How does a small binder grip a surface where charged side chains lie among greasy ones? It must cover the nonpolar patches while finding partners for the polar groups it takes away from water. Here the binder is a nanobody, and the target is a bacterial DUF2513 domain-containing protein. All structures and binding outcomes are predictions from modelled interfaces, not measurements.

Target: MKRNMELVRELLLLIESNNDRRELDIPDDWDREFVAYHLKILDQAGFIKNNTKWADNKPMWMFASITWEGHEFLDSIRNDDVWSKTKAGIKQKGLEIGNVPIEVLKEYAKLQMKNLFGLE

Starting nanobody: QVQLVESGGGLVQAGGSLRLACIASGRGASSKPTAWFRQAPGKEREFVAAISWSGLSTYYGESVKGRFTISRDNAKNTVYLQMNRLKPEDTAVYFCAASSAPALEDFEPSEFDFWGQGTQVTVSS

Backbone model:
């Protein structure tokens, strides 16, 4: 499975808006294993604490909470205009956003935020 | 299996407003990433706006940013496009599209699995 960075961002937004004691509201018609994969790698990155419960080798109940590092990462990309410019700039360079190291992505998004405010 | 029906198109004078609705039906018609595209005669299909399944993320084409607003009401399986300060250049057939993918990495028409029939929007001076 490849990282879908749009889904990464959407999951961080969802987790931030959710009460830690409530299951994440993931539509039933989604590929739950694909979502669970993204929760796993977000946990590995230290951006969330993943508490997804498995039954019959399927992700049955999806719980997560966002970490401090997760908040800081999300803050760099939460603005829709900043995110759109970040994706466009990476595509213009001939790169897939999923292959960009997270620290590089974070710094590039900060640059887009500075450009939005007219800073250098 | 998912069907999309657009409504709200019509004739409007420049500077006016219209609200388009995209109503989804069928099994699995609940929350999908949804977008509006438009196509004027003799032109390529153009991305207008997109909204994530949750409504937490919205995206706009540069030509409509600041004038158009996309929103959704998942209880009604409906995505809206509020179009303000309409210009003659906005004249086109507007298509609603939805994706079975959880999130959209880009807004190419090939990323969308379900399409409506389109609704005509005509902006006269």
């Amino acid at each position: 499975m490849k990282r879908n960075m749009e889904l990464v961002r959407e999951l961080l937004l969802l987790i931030e808006s959710n009460n830690d004691r409530r299951e994440l509201d993931i539509p039933d018609d989604w590929d739950r294993e694909f979502v669970a994969y993204h929760l796993k790698i977000l946990d590995q990155a230290g951006f969330i604490k993943n508490n997804t419960k498995w039954a019959d080798n399927k992700p049955m109940w999806m719980f997560a909470s966002i970490t401090w590092e997760g908040h800081e990462f999300l803050d760099s990309i939460r603005n829709d205009d900043v995110w759109s410019k970040t994706k466009a700039g990476i595509k213009q360079k001939g790169l897939e956003i999923g292959n960009v190291p997270i620290e590089v992505l974070k710094e590039y998004a900060k640059l887009q935020m500075k450009n939005l405010f007219g800073l250098e | 299996q998912v069907q999309l029906v657009e409504s709200g198109g019509g004739l409007v004078q420049a500077g006016g407003s219209l609200r388009l609705a995209c109503i989804a039906s069928g099994r699995g018609a609940s929350s999908k990433p949804t977008a509006w595209f438009r196509q004027a005669p003799g032109k390529e299909r153009e991305f207008v706006a997109a909204i994530s399944w949750s409504g937490l993320s919205t995206y706009y084409g540069e030509s409509v940013k600041g004038r158009f607003t996309i929103s959704r009401d998942n209880a009604k399986n409906t995505v809206y496009l509020q179009m303000n300060r309409l210009k003659p250049e906005d004249t086109a057939v507007y298509f609603c599209a939805a994706s079975s993918a959880p999130a959209l990495e880009d807004f190419e028409p090939s990323e969308f699995d379900f399409w409506g029939q389109g609704t005509q929007v005509t902006v006269s001076s």

Numbering runs sequentially along each chain, without an antibody scheme. Each round alters the parent sequence, the best design so far.

Q: In the binder's CDR3, Pro102 rests on target Trp30, and Asp106 grazes target Lys91. What do Pro102Ile and Asp106Glu do?

A: Predicted affinity increases, and this becomes the parent sequence. Ile102 packs against target Leu7, Trp30 and Phe34, while Glu106 forms a salt bridge with Lys91. Longer reach plausibly helps both, though their contributions cannot be separated.

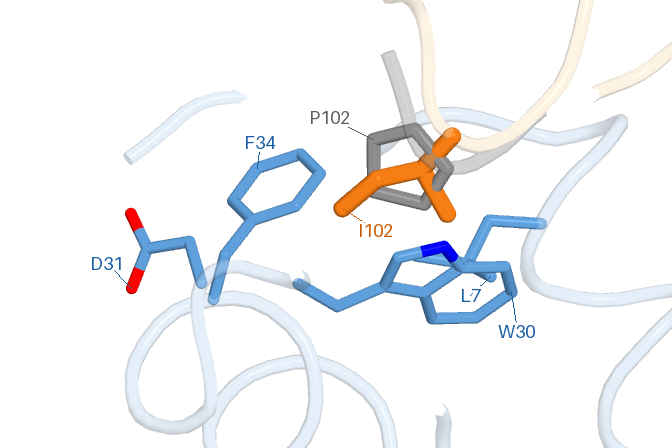
Pro102Ile beside target Leu7, Trp30 and Phe34, with the old side chain gray, the new one orange and target residues blue. Dashes in these pictures mark polar contacts in a single prediction; the text counts only contacts that most of the models share.

Q: Binder Leu56, in CDR2, packs against target Leu13, while Leu104, in CDR3, brushes target Glu6 and Lys87. What about Leu56Val with Leu104Ile?

A: Predicted affinity decreases sharply, so the parent sequence stays. The model finds no reliable placement, leaving no contacts to explain why.

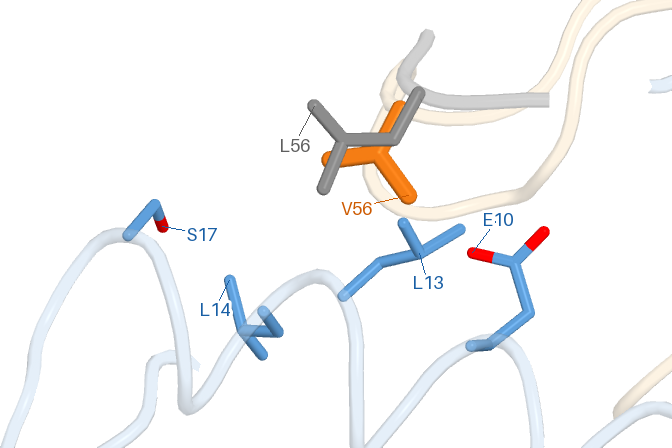
Leu56Val near target Leu13 and Leu14.

Q: Ser31, in CDR1, touches target Pro27 and hydrogen-bonds to Asp29 and Trp30 in the same loop. How does Ser31Lys fare?

A: It is predicted to bind more tightly and is carried forward. Lys31 lies along target Asp25, Ile26 and Pro27, forming a salt bridge with Asp25. A long, positive side chain probably suits this acidic loop, even though binder Thr58 and Tyr59 lose hydrogen bonds elsewhere.

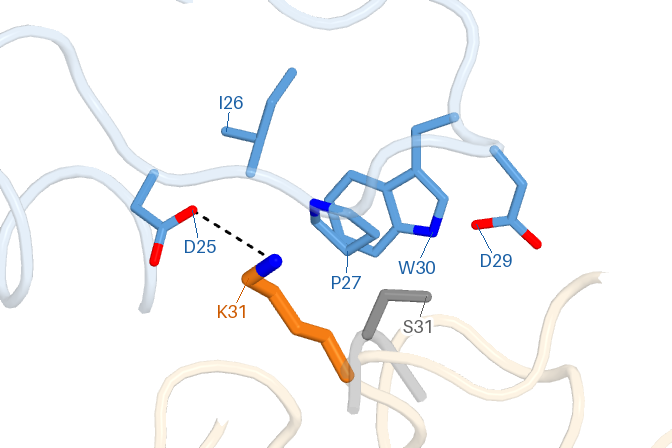
Ser31Lys beside target Asp25, Ile26 and Pro27.

Q: Tyr59, in CDR2, now leans on target Asp80, and Ala103, in CDR3, on target Glu6. Suppose we try Tyr59Leu and Ala103Leu?

A: The pair is predicted to be very harmful and is dropped. Leu103 reaches target Asn4, Glu6 and Leu7, but Leu59 only skims Asp80, Asp81 and Ser84. Leucine may suit that polar patch poorly, or crowd position 103.

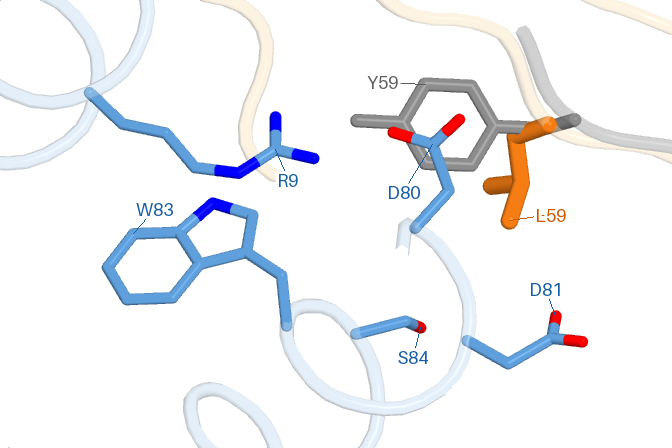
Tyr59Leu near target Asp80, Asp81 and Ser84.

Q: Ser54, in CDR2, hydrogen-bonds to target Glu10, and Tyr59 still meets target Asp80. What follows from Ser54Thr with Tyr59His?

A: Predicted affinity is essentially unchanged, and the parent sequence remains. Thr54 keeps the hydrogen bond and adds packing on target Leu14, while His59 just brushes Ser84. Both may be tolerated, or a gain may cancel a loss.

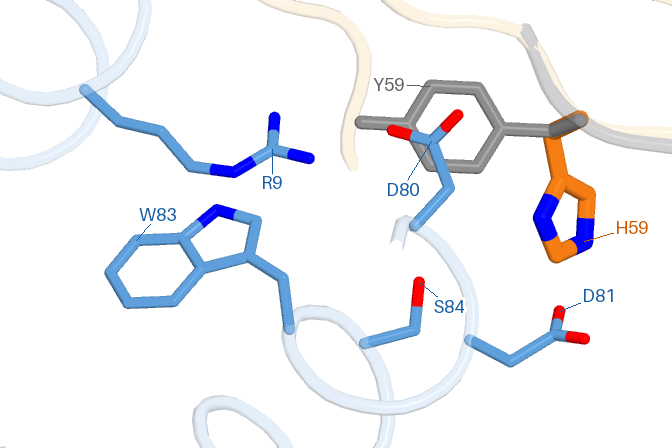
Tyr59His near target Asp80 and Ser84.

Q: Two more CDR2 serines, Ser52 and Ser57, hydrogen-bond to target Glu10, and Ser57 also to Arg9. How do Ser52Tyr and Ser57Lys perform?

A: This design is predicted to bind much more weakly and is discarded. No dependable complex emerges. Perhaps the larger side chains cannot fit where the serines approach the helix.

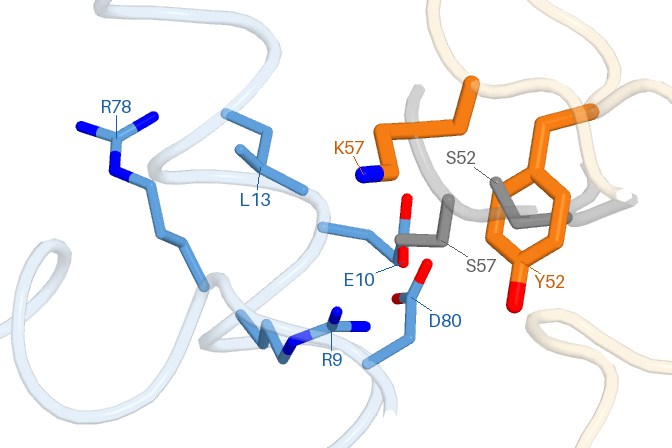
Ser52Tyr and Ser57Lys near target Arg9 and Glu10.

Q: Take those same serines, bonded to target Glu10 and Arg9. What about Ser52Thr with Ser57Gly?

A: Predicted affinity decreases greatly, and neither change is kept. Thr52 still bonds to Glu10, but Gly57 makes only glancing contact with Glu10 and target Asp80. The missing hydroxyl at 57 is the likelier cause, though it is not tested alone.

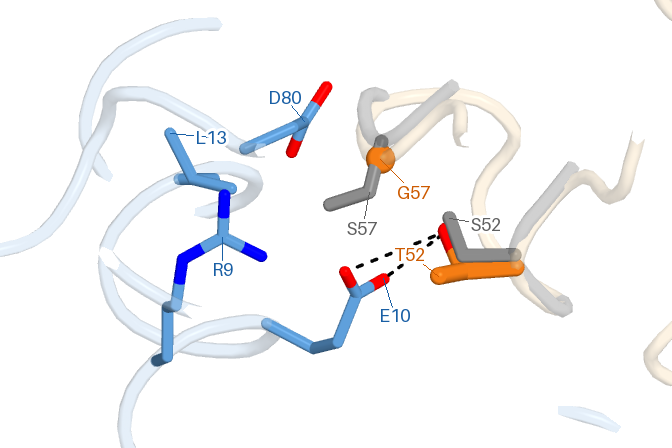
Ser52Thr and Ser57Gly near target Arg9, Glu10 and Asp80.

Q: Binder Tyr59 packs against target Asp80. What does Tyr59Asp do by itself?

A: It is predicted to be very harmful, so tyrosine stays. Asp59 puts a negative charge close to Asp80, suggesting repulsion on top of the lost ring packing.

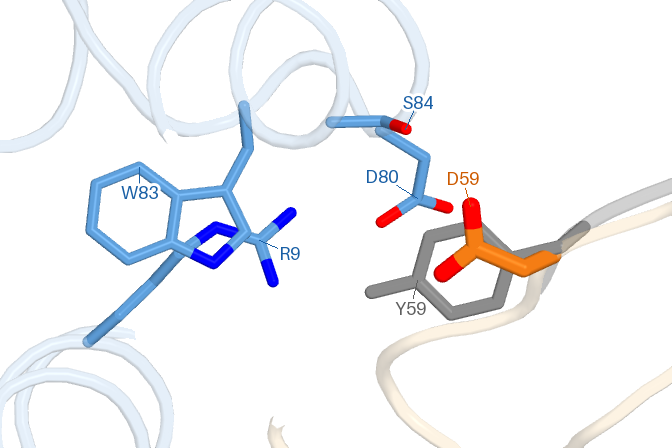
Tyr59Asp near target Arg9 and Asp80.

Q: Binder Lys31 lines the target loop and pairs with Asp25, while Glu106 pairs with target Lys91. What if we make Lys31Arg and Glu106Asp?

A: The design is predicted to bind more weakly and is set aside. Arg31 keeps its salt bridge and bonds to the backbone of target Ile26, but Asp106 hardly reaches Lys91. That lost pairing may matter, as may the hydrogen bonds to target Glu10 that binder Ser52 and Ser54 give up.

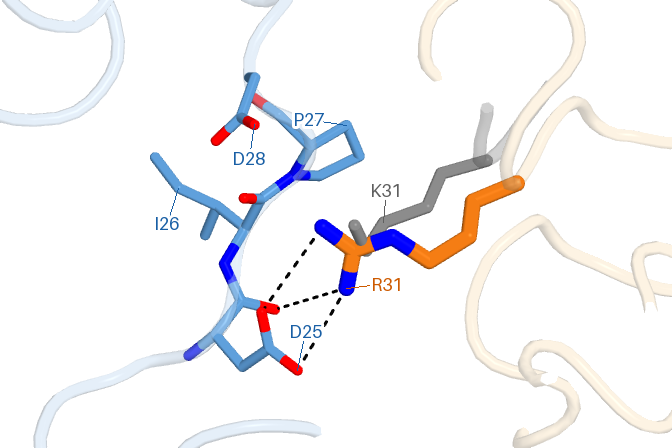
Lys31Arg beside target Asp25, Ile26 and Pro27.

Q: With Tyr59 against target Asp80 and Ala103 against target Glu6, how does Tyr59Asp fare alongside Ala103Asn?

A: Predicted affinity decreases, though less than with Tyr59Asp alone, and the parent sequence stands. Asn103 hydrogen-bonds to target Asn4, while Asp59 merely grazes Ser84. Asparagine may soften the damage, but it is never tried with Tyr59 intact.

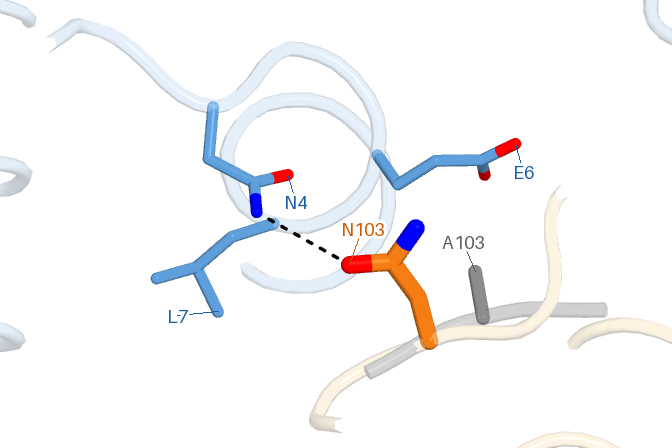
Ala103Asn beside target Asn4, Glu6 and Leu7.

Q: Lys31 pairs with target Asp25, and Ile102 packs on target Leu7 and Trp30. What comes of Lys31Arg with Ile102Val?

A: A large decrease in predicted affinity rules this pair out. Arg31 again holds Asp25, and Val102 touches both of isoleucine's partners. Binder Trp53 and Leu56 lose some packing, but the contacts do not clearly explain so steep a fall.

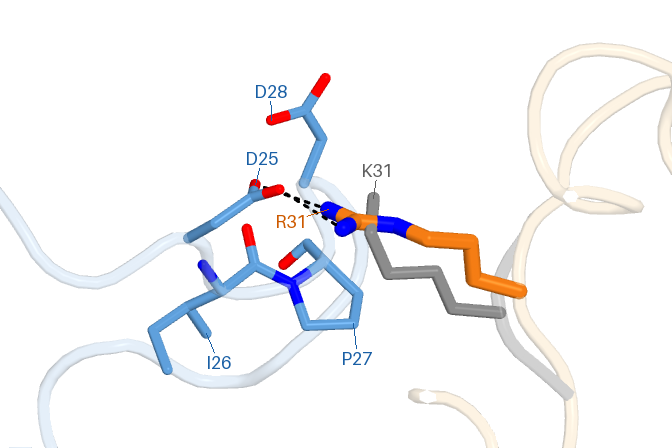
Lys31Arg near target Asp25 and Pro27.

Q: Trp53, in CDR2, spans target Glu10, Leu14, Ile26, Pro27 and Trp30, while Ser57 bonds to Arg9 and Glu10. What about Trp53Met with Ser57Arg?

A: Much weaker binding is predicted, and the parent sequence is retained. The binder's position becomes uncertain. Methionine may not replace the broad ring, and arginine may crowd or repel Arg9.

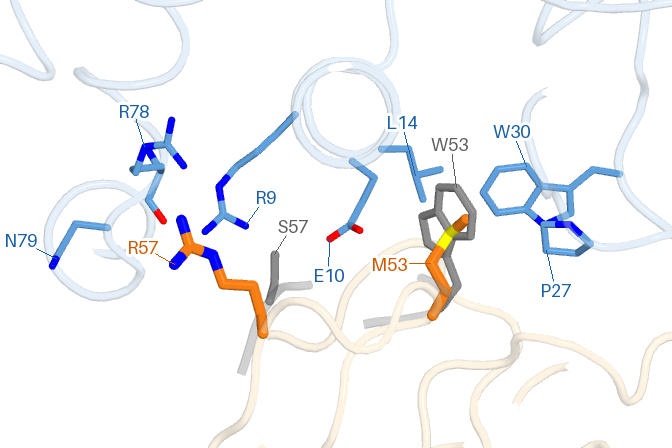
Trp53Met and Ser57Arg near target Arg9, Glu10, Leu14 and Trp30.

Q: Binder Lys31 pairs with target Asp25, and Ser54 bonds to target Glu10. How do Lys31Gln and Ser54Asn fare?

A: Together they are predicted to be very harmful and are rejected. The model settles on no trustworthy arrangement. Glutamine cannot make the salt bridge, and asparagine may fit poorly beside Glu10, so either could be responsible.

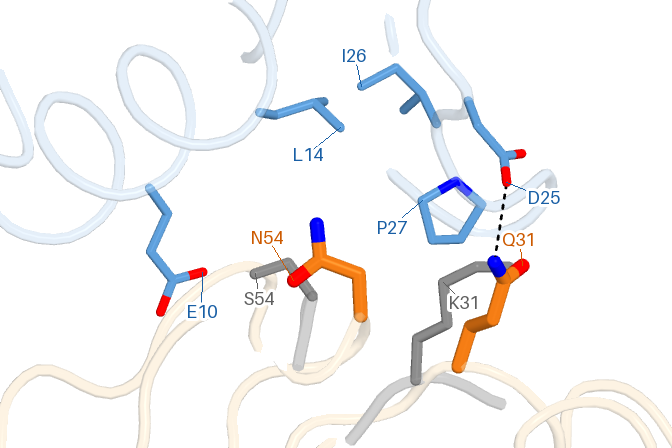
Lys31Gln and Ser54Asn near target Glu10, Asp25 and Pro27.

Q: Lys32, in CDR1, now scarcely touches target Asp29, while Glu106 forms a salt bridge with target Lys91. What do Lys32Ala and Glu106Tyr do?

A: Predicted affinity increases, giving a new parent sequence. Ala32 makes no steady contact, but Tyr106 packs against target Lys87 and Lys91 and hydrogen-bonds to the Lys87 backbone. Lysine's hydrocarbon stem offers a ring a good resting place, which may explain the gain, although Lys32Ala could contribute.

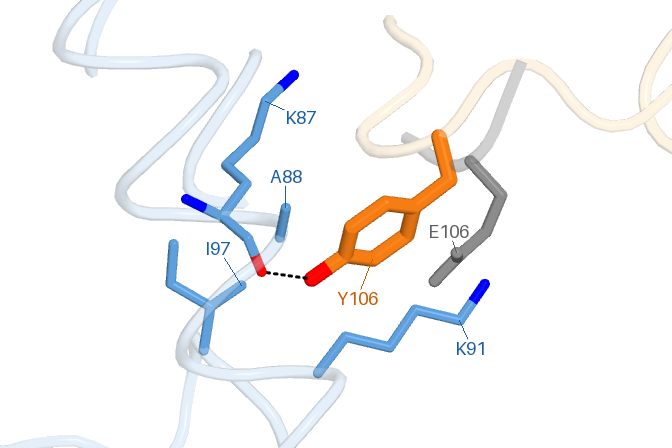
Glu106Tyr near target Lys87 and Lys91, with the old binder laid onto the new pose.

Q: Glu105, in CDR3, packs on target Asn4 and Ile97, bonds to the Met5 backbone, and uses its own backbone to bond to Lys87. What does Glu105Lys do?

A: It is predicted to bind more weakly, so glutamate stays. Of those contacts, Lys105 keeps only the bond to Lys87. Glutamate probably accepts a hydrogen bond from the Met5 backbone, which lysine's side chain cannot do.

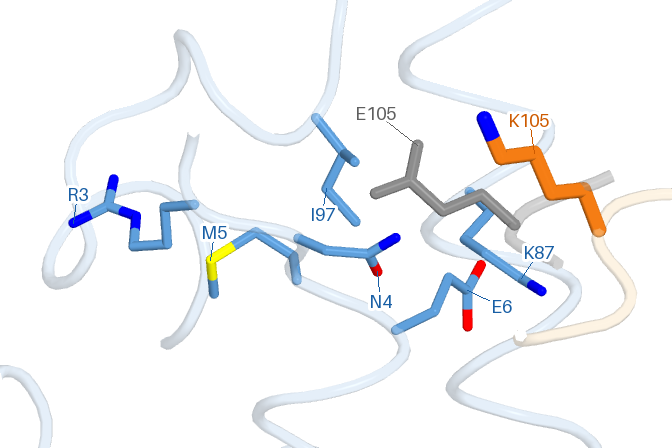
Glu105Lys near target Asn4, Met5, Lys87 and Ile97.

The best design is therefore the one from round 14, carrying Ser31Lys, Lys32Ala, Pro102Ile and Asp106Tyr relative to the start. It is predicted to bind much more tightly than the starting nanobody, with a confidently modelled interface.

Final nanobody: QVQLVESGGGLVQAGGSLRLACIASGRGASKAPTAWFRQAPGKEREFVAAISWSGLSTYYGESVKGRFTISRDNAKNTVYLQMNRLKPEDTAVYFCAASSAIALEYFEPSEFDFWGQGTQVTVSS

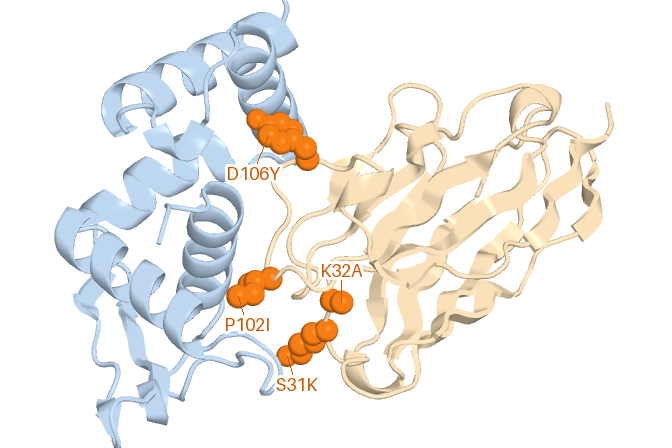
The final complex, with the target pale blue, the binder pale orange and side chains that differ from the start as orange spheres.

So what does this target want? The predictions favor small hydroxyl side chains at binder positions 52, 54 and 57 around target Glu10 and Arg9. They favor broad nonpolar packing beside them, with Trp53 and Leu56 covering target Leu13, Leu14 and Trp30, and Ile102 meeting Leu7, Trp30 and Phe34. Around this core, they favor Lys31 facing target Asp25, Tyr59 bonding to Glu6 and Arg9, Glu105 at the Met5 backbone, and Tyr106 against Lys87 and Lys91.

The clearest things to avoid are aspartate at 59 and lysine at 105. Designs that enlarge the CDR2 serines, remove the hydroxyl at 57, replace Lys31 or trim the nonpolar side chains are mostly predicted to bind more weakly too, although those warnings rest on paired changes.